Engineer: The target is ribosome assembly factor mrt4 from Schizosaccharomyces pombe: MPKSRRSKVLTLAQTEKKGHEGKAALFSGVQQSLDSFDYMWIFDVTNMRNTYLKRIRDDWKGSRIFMGKTKVMAKALGHTPEEEHAENVSKLTKLLHGAVGLLFTNSKPDEVIGYFESFVQNDFARAGAVAPFTHVIPAGPVYSRAGQIPVEDDILLTHTLEPQVRQLGMPTVLKNGVVTLLADFPLCTEGQQLDSRQTRLLKLFGITAAEFKVGLLGYYSKKGASVEFLQSAPGADEAME

The starting minibinder is: MSLTEEQYRVFKYALRQLPGLSEEEKEELMQAFLRWLRRRGLPPSDNKLEMYRQSRAFVEEYKRRQQQ

Co-folded model of the target and the binder:
């Protein structure tokens, strides 16, 4: 069967043509949305995945979400009171650093906060995170789900992965083409910090050991031209109270 | 009828407006919420924002009745 080429070619060509046009559209879109909506929110998209963003966009269809280049968004709002597009909005522009996005909405702040504080997704842990559970892979044949489901419902780990899992610290051999653990392997232990080998193995076996949440950094209310700063991403609570 | 796990998470978050609930009380409030929706002819929403709006409306009405 021939492979489909249409989506790759169209996507690449659209990306190249939209580079300069994309920045102009982002700039004007941000200014138009600031004019049109009651509230503008700055939110943290660190570790955002496309599936999470799709869910958020689907839930917020009556609103506008921008996740373009922060320099363009900052210029659209204005860096100083002399340059700002709306009164006092430049006070928030300093938050447009790193992985952040804008949400323009007519929804009341309580609804925005309640939505994002209840928006929790399972995600893969990063090195340095504390393991929230213990997972031990039993000795013998290694399965693709690594003990997450009954063996009779699982399939053997592909033999081509044996060098990788051994390099990551699993004491495996190939036994008649089957990846085989020589001893029970403690992949992670509840309460202990994960190292980079552990997090790679967790991801390889599809075991999520973290949560993704959207951090709200602040918002602008057009009525009254007011700015509210909120507690930012995890870890910032200790600095911002 | 019951809530999906995602819907229940949203509802349970809205219940944080009511401190000190036991697990039994949360279950009772979930059943009351489902009856409240049925009286309005509404299913629990699959849209999380609308689910939160439904949940908060119920909680605010419950709070008003507790103050009477």
């Amino acid at each position: 069967m021939p492979k489909s080429r249409r989506s790759k070619v169209l996507t690449l060509a659209q990306t190249e043509k939209k580079g300069h046009e994309g920045k102009a559209a982002l700039f004007s879109g941000v200014q138009q949305s600031l004019d049109s909506f009651d509230y503008m929110w700055i939110f943290d998209v660190t570790n955002m995945r496309n599936t999470y963003l799709k869910r958020i966009r689907d839930d917020w269809k009556g609103s506008r979400i921008f996740m373009g280049k922060t320099k363009v968004m900052a210029k659209a709002l204005g860096h100083t009171p002399e340059e700002e597009h709306a009164e006092n909005v430049s006070k928030l522009t300093k938050l447009l650093h790193g992985a952040v996005g804008l949400l323009f909405t007519n929804s009341k702040p309580d609804e925005v906060i309640g939505y994002f504080e209840s928006f929790v997704q399972n995600d893969f842990a990063r090195a340095g995170a504390v393991a929230p559970f213990t997972h031990v892979i039993p000795a013998g044949p290694v399965y693709s789900r690594a003990g997450q489901i009954p063996v009779e419902d699982d399939i053997l780990l592909t033999h081509t992965l044996e060098p990788q899992v051994r390099q990551l610290g699993m004491p495996t051999v190939l036994k008649n083409g089957v990846v085989t653990l020589l001893a029970d392997f403690p992949l992670c232990t509840e309460g202990q910090q994960l190292d980079s080998r552990q997090t790679r193995l967790l991801k390889l076996f599809g075991i999520t050991a973290a949560e993704f949440k959207v951090g709200l950094l602040g918002y602008y209310s057009k009525k009254g031209a007011s700015v509210e700063f909120l507690q930012s991403a995890p870890g910032a609570d200790e600095a911002m109270e | 009828m019951s809530l999906t796990e995602e819907q229940y998470r949203v509802f349970k978050y809205a219940l944080r407006q009511l401190p000190g609930l036991s697990e039994e009380e949360k279950e009772e409030l979930m059943q009351a919420f489902l009856r409240w929706l049925r009286r309005r002819g509404l299913p629990p929403s699959d849209n999380k924002l609308e689910m939160y709006r439904q949940s908060r409306a119920f909680v605010e009405e419950y709070k008003r009745r507790q103050q009477q």

Analyst: All structures and binding outcomes here are predictions, with no measured affinities behind them.

Engineer: What happens with p.Tyr13His in the binder's first helix, together with p.Pro44Leu in a loop?

Analyst: The pair is predicted to be tolerated, without gain, so the starting design remains the running best. Binder Tyr13 rests against target Gly114 and Glu117, while Pro44 has no consistent contact. The variant cannot be placed reliably, so contacts do not explain the tie.

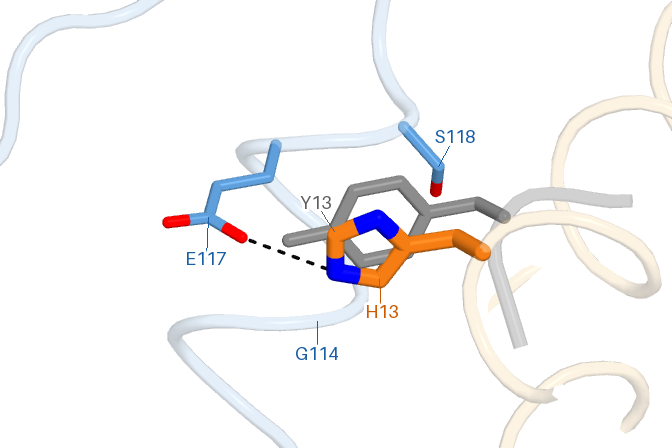
The p.Tyr13His change, with the old side chain gray, the new one orange, and target Gly114, Glu117 and Ser118 blue. Each close-up shows one of several predicted models, with close polar atoms joined by dashes; the description keeps to bonds found in a majority of the models.

Engineer: What about p.Arg56Trp, in the third helix?

Analyst: It is expected to reduce affinity. The arginine forms a salt bridge with target Asp110, which a bulky, neutral tryptophan cannot reproduce. The new binding geometry is uncertain.

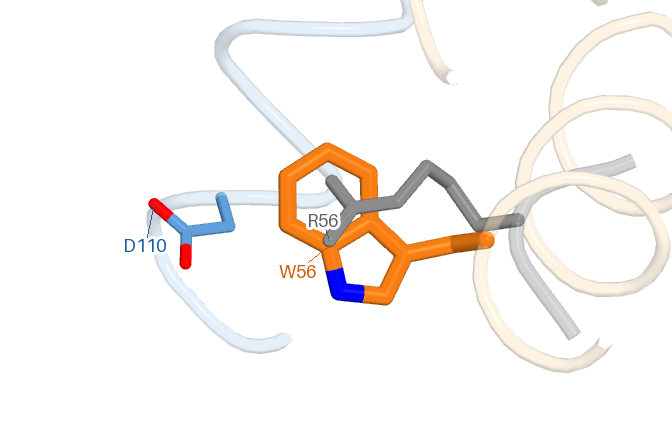
The p.Arg56Trp change with target Asp110.

Engineer: And p.Arg56His at the same position?

Analyst: That is also disfavored by the calculation, so the binder keeps Arg56. No dependable placement emerges, but both results suggest that a ring replaces arginine's long, flexible hydrogen-bond donor poorly beside target Asp110.

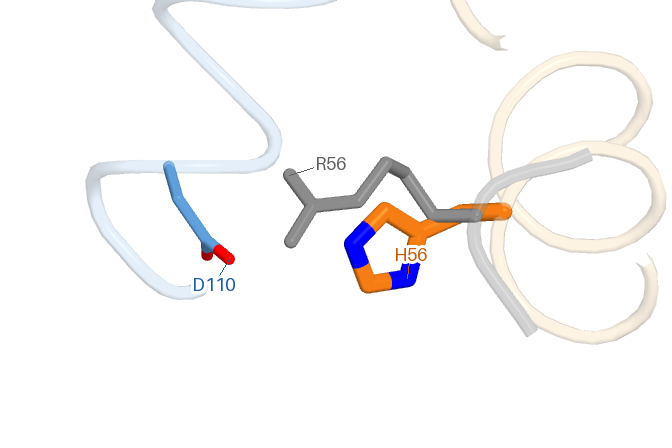
The p.Arg56His change with target Asp110.

Engineer: How does p.Asn47Leu fare, in the loop before the third helix?

Analyst: It is predicted to weaken binding and is dropped. The asparagine lies against target Asp59 and hydrogen-bonds to its backbone. Leucine is similar in size but has no polar side-chain group, a plausible cause, although its position is unresolved.

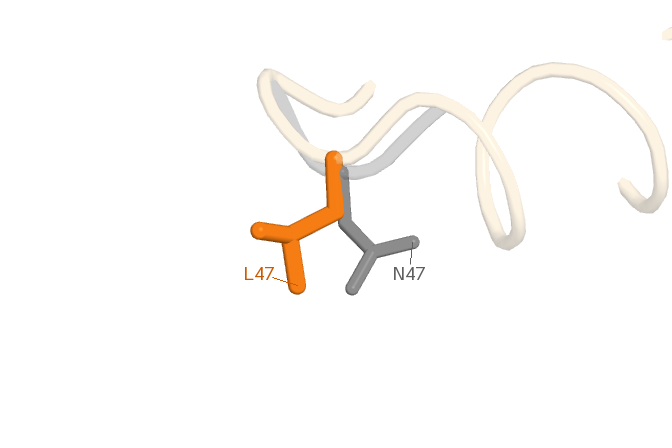
The p.Asn47Leu change, with the old binder overlaid on the new pose and no target residue near enough to draw.

Engineer: What does p.Tyr52Ser do in the third helix?

Analyst: Reduced affinity is expected, so the running best stands. The tyrosine sits against target Glu111 and Gly114. Small, polar serine probably cannot cover that surface, though this design's modelled placement is unreliable.

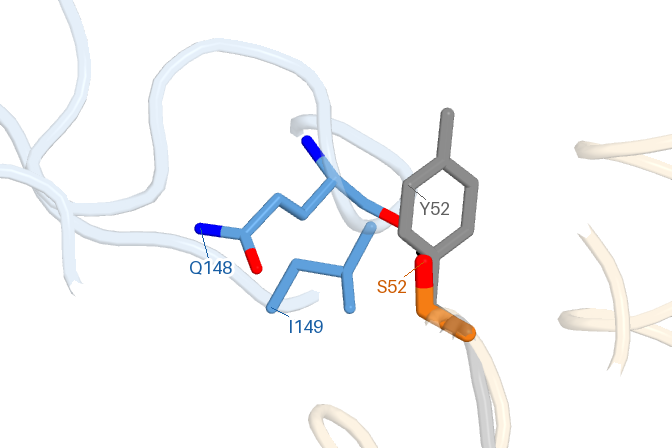
The p.Tyr52Ser change with target Gln148 and Ile149, the old binder overlaid on the new pose.

Engineer: And p.Tyr52Leu?

Analyst: This is predicted to strengthen binding greatly, and it becomes the running best. Leucine keeps tyrosine's contact with target Gly114 and gives up the one with Glu111. Meanwhile, binder Arg56 trades its salt bridge with target Asp110 for a hydrogen bond to that residue's backbone. Glycine leaves an open patch on the target helix, and a compact hydrophobic side chain may fit it better than either a large ring or a small hydroxyl.

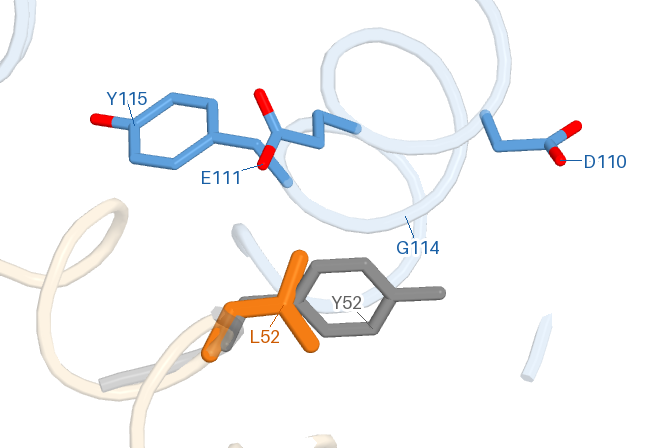
The p.Tyr52Leu change with target Asp110, Glu111, Gly114 and Tyr115.

Engineer: What comes of combining p.Tyr13Arg and p.Arg16His in the first helix?

Analyst: The calculation strongly disfavors the pair, and neither is kept. In the running best, binder Tyr13 covers target Gly114, Glu117 and Ser118 and hydrogen-bonds to Glu117, whereas binder Arg16 only grazes target Glu241. Losing the tyrosine might matter, but the changes are not separated, the new arrangement is uncertain, and the earlier design with His13 shows no predicted penalty.

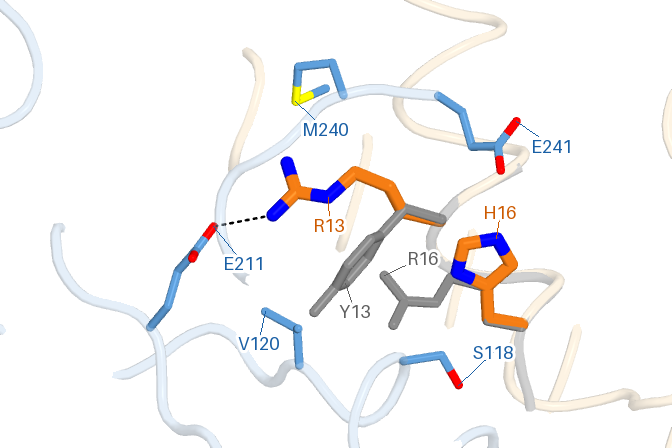
The p.Tyr13Arg and p.Arg16His changes with target Ser118, Val120, Glu211, Met240 and Glu241, the old binder overlaid on the new pose.

Engineer: How about p.Arg9Gln, also in the first helix?

Analyst: Predicted affinity is about the same, so Arg9 stays. Either side chain merely brushes target Ser118 and Val120. Binder Asp46 gains a backbone hydrogen bond to target Arg55, and binder Leu52 reaches target Glu111, without a net benefit.

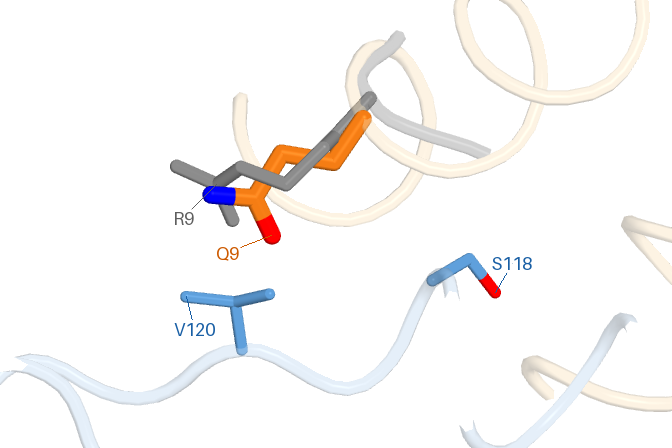
The p.Arg9Gln change with target Ser118 and Val120.

Engineer: What about p.Lys48Gln, at the start of the third helix?

Analyst: It is expected to enhance affinity and joins the running best. The lysine contacts target Asp59, Tyr115 and Phe119, with a backbone hydrogen bond to Asp59. Glutamine retains that bond and the Tyr115 contact, while binder Arg9 settles against target Val120. In the starting design the lysine lies near target Arg55, so removing its positive charge may relieve repulsion.

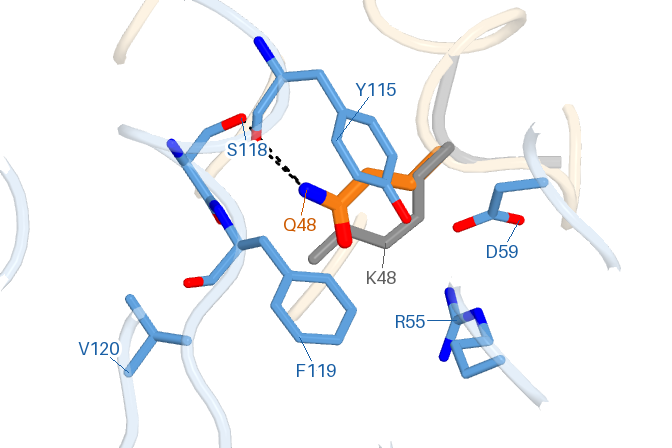
The p.Lys48Gln change with target Arg55, Asp59, Tyr115, Ser118, Phe119 and Val120.

Engineer: And p.Arg9Gln together with p.Gln48Phe?

Analyst: That design is predicted to be very damaging and is set aside. It alters the binder residues facing target Val120, Asp59 and Tyr115, and their replacements cannot be located with confidence. Since p.Arg9Gln alone appears neutral earlier, a poor fit of the rigid phenylalanine is plausible. However, binder Arg9 now makes a firmer contact, so either change could contribute.

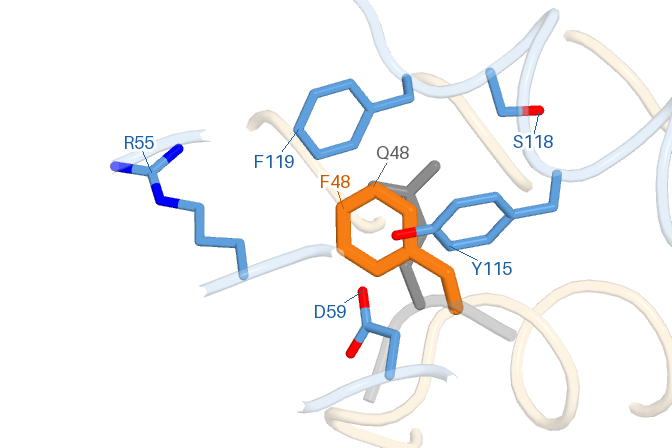
The p.Gln48Phe change with target Arg55, Asp59, Tyr115, Ser118 and Phe119.

Engineer: What if p.Gln17Arg, in the first helix, accompanies p.Gln48Asn?

Analyst: The calculation shows no clear preference, leaving the running best unchanged. Asparagine preserves glutamine's backbone hydrogen bond to target Asp59 and its contact with Tyr115. Binder position 17, previously without a stable partner, forms a salt bridge with target Asp110. Binder Lys12 also pairs with target Glu241, and binder Arg16 bonds to the backbone of target Met240. Exposed polar contacts may gain little over contacts with water.

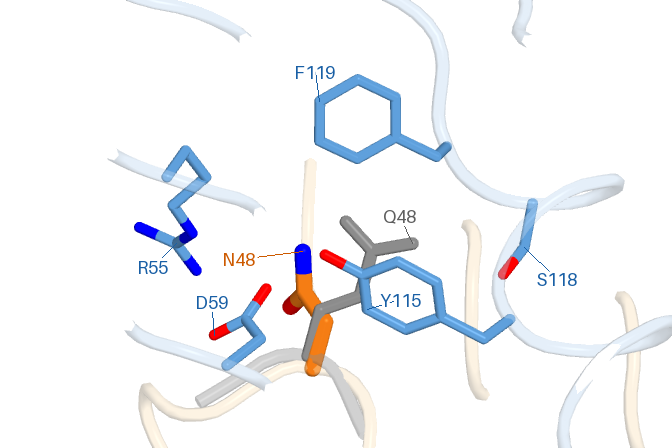
The p.Gln48Asn change with target Arg55, Asp59, Tyr115, Ser118 and Phe119.

Engineer: How do p.Glu6Asp and p.Gln17Ala fare together in the first helix?

Analyst: They are predicted to be slightly advantageous, and both carry forward. Binder Glu6 has a salt bridge with target Arg55, whereas the shorter aspartate only skims target Arg55 and Val120. Neither residue at binder position 17 engages the target consistently. The contacts do not explain the gain, and neither change can take the credit alone.

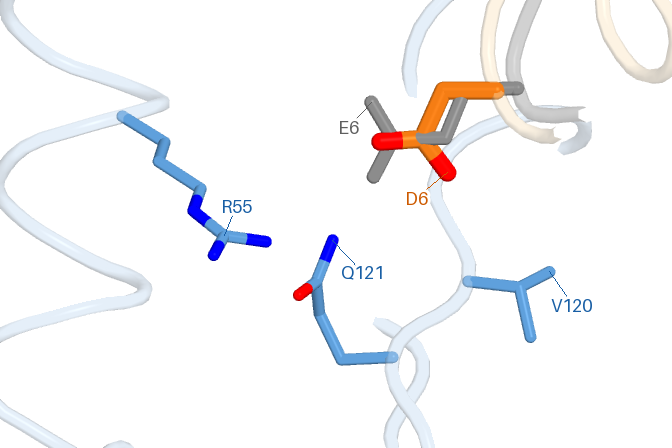
The p.Glu6Asp change with target Arg55, Val120 and Gln121.

Engineer: What does p.Gln48Glu do?

Analyst: It is expected to reduce affinity sharply, so the binder keeps Gln48, with its backbone bond to target Asp59 and its contact with Tyr115. Glutamate has nearly the same shape but is negatively charged. Repulsion from target Asp59, or the cost of partly burying a charge, could be responsible, though no trustworthy arrangement emerges.

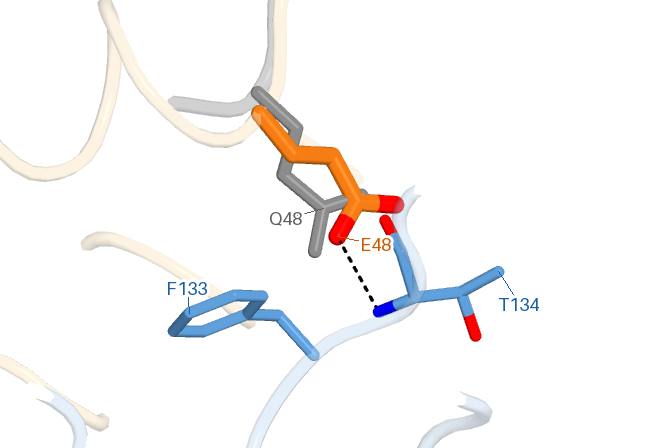
The p.Gln48Glu change with target Phe133 and Thr134, the old binder overlaid on the new pose.

Engineer: And p.Lys63Arg, late in the third helix?

Analyst: It is predicted to be tolerated, with no advantage, and is not adopted. The charge is conserved, and neither side chain makes lasting contact with the target.

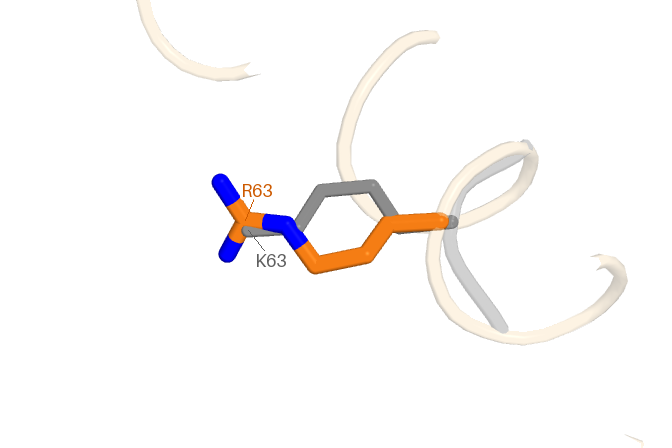
The p.Lys63Arg change, with no target residue near enough to draw.

Engineer: What about p.Asp46Tyr in the loop, with p.Arg53Thr in the third helix?

Analyst: Much weaker binding is predicted, so both are dropped. Binder Arg53 hydrogen-bonds to target Ser107 and lies along Glu111, forming a salt bridge with it. The short threonine loses all of this. Binder position 46 stays in marginal contact with target Asp59, and binder Asp6 gains contact with target Arg55. Losing the arginine's network is the likeliest explanation, although no design isolates it.

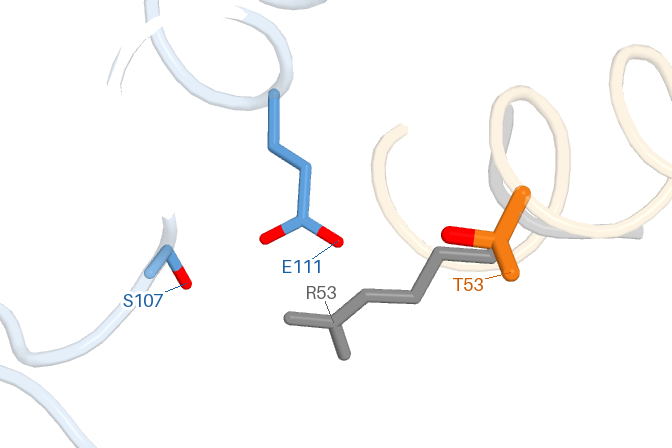
The p.Arg53Thr change with target Ser107 and Glu111.

Engineer: How does p.Glu60Asp fare, in the third helix?

Analyst: Expected affinity is essentially unchanged, and the running best stands. Neither acid has a regular partner on the target. A new salt bridge between binder Arg16 and target Glu238 brings no evident benefit.

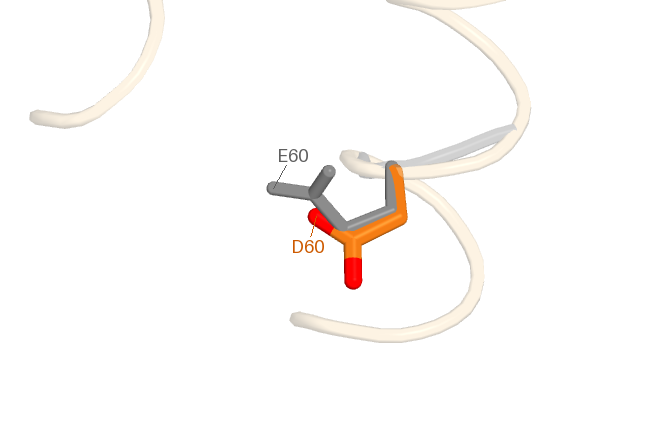
The p.Glu60Asp change, with no target residue near enough to draw.

Engineer: Which design is best overall?

Analyst: The one carrying p.Glu6Asp, p.Gln17Ala, p.Lys48Gln and p.Tyr52Leu is strongly favored over the start by the calculation, and its interface is confidently modelled. Its sequence is: MSLTEDQYRVFKYALRALPGLSEEEKEELMQAFLRWLRRRGLPPSDNQLEMLRQSRAFVEEYKRRQQQ

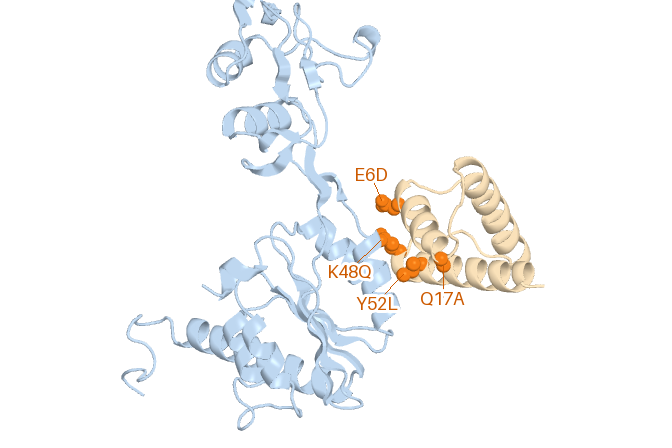
The whole final complex, with the target pale blue, the binder pale orange, and side chains that differ from the start as orange spheres.

Engineer: What does this target want from a binder?

Analyst: The predictions favor a compact hydrophobic center with polar contacts around it. Binder Leu49 sits against target Trp60 and Tyr115, though no change tests it. Binder Leu52 covers target Gly114, where leucine is preferred to both tyrosine and serine. From the first helix, binder Tyr13 lies across target Gly114, Glu117 and Ser118, and binder Arg9 meets target Val120, although neither is shown to be indispensable.

Near target Asp59, the predictions favor neutral amides on the binder: asparagine at 47, and glutamine, or perhaps asparagine, at 48. On the other side they favor long hydrogen-bond donors, with binder Arg53 reaching target Ser107 and Glu111, and binder Arg56 reaching the backbone of target Asp110.

On the binder, they argue against leucine at 47, a charge at 48 (especially a negative one), serine at 52, and tryptophan or histidine at 56. Arginine at 13, phenylalanine at 48 and threonine at 53 are suspect, but only from paired changes. Designs that add salt bridges around the edge show no predicted gain.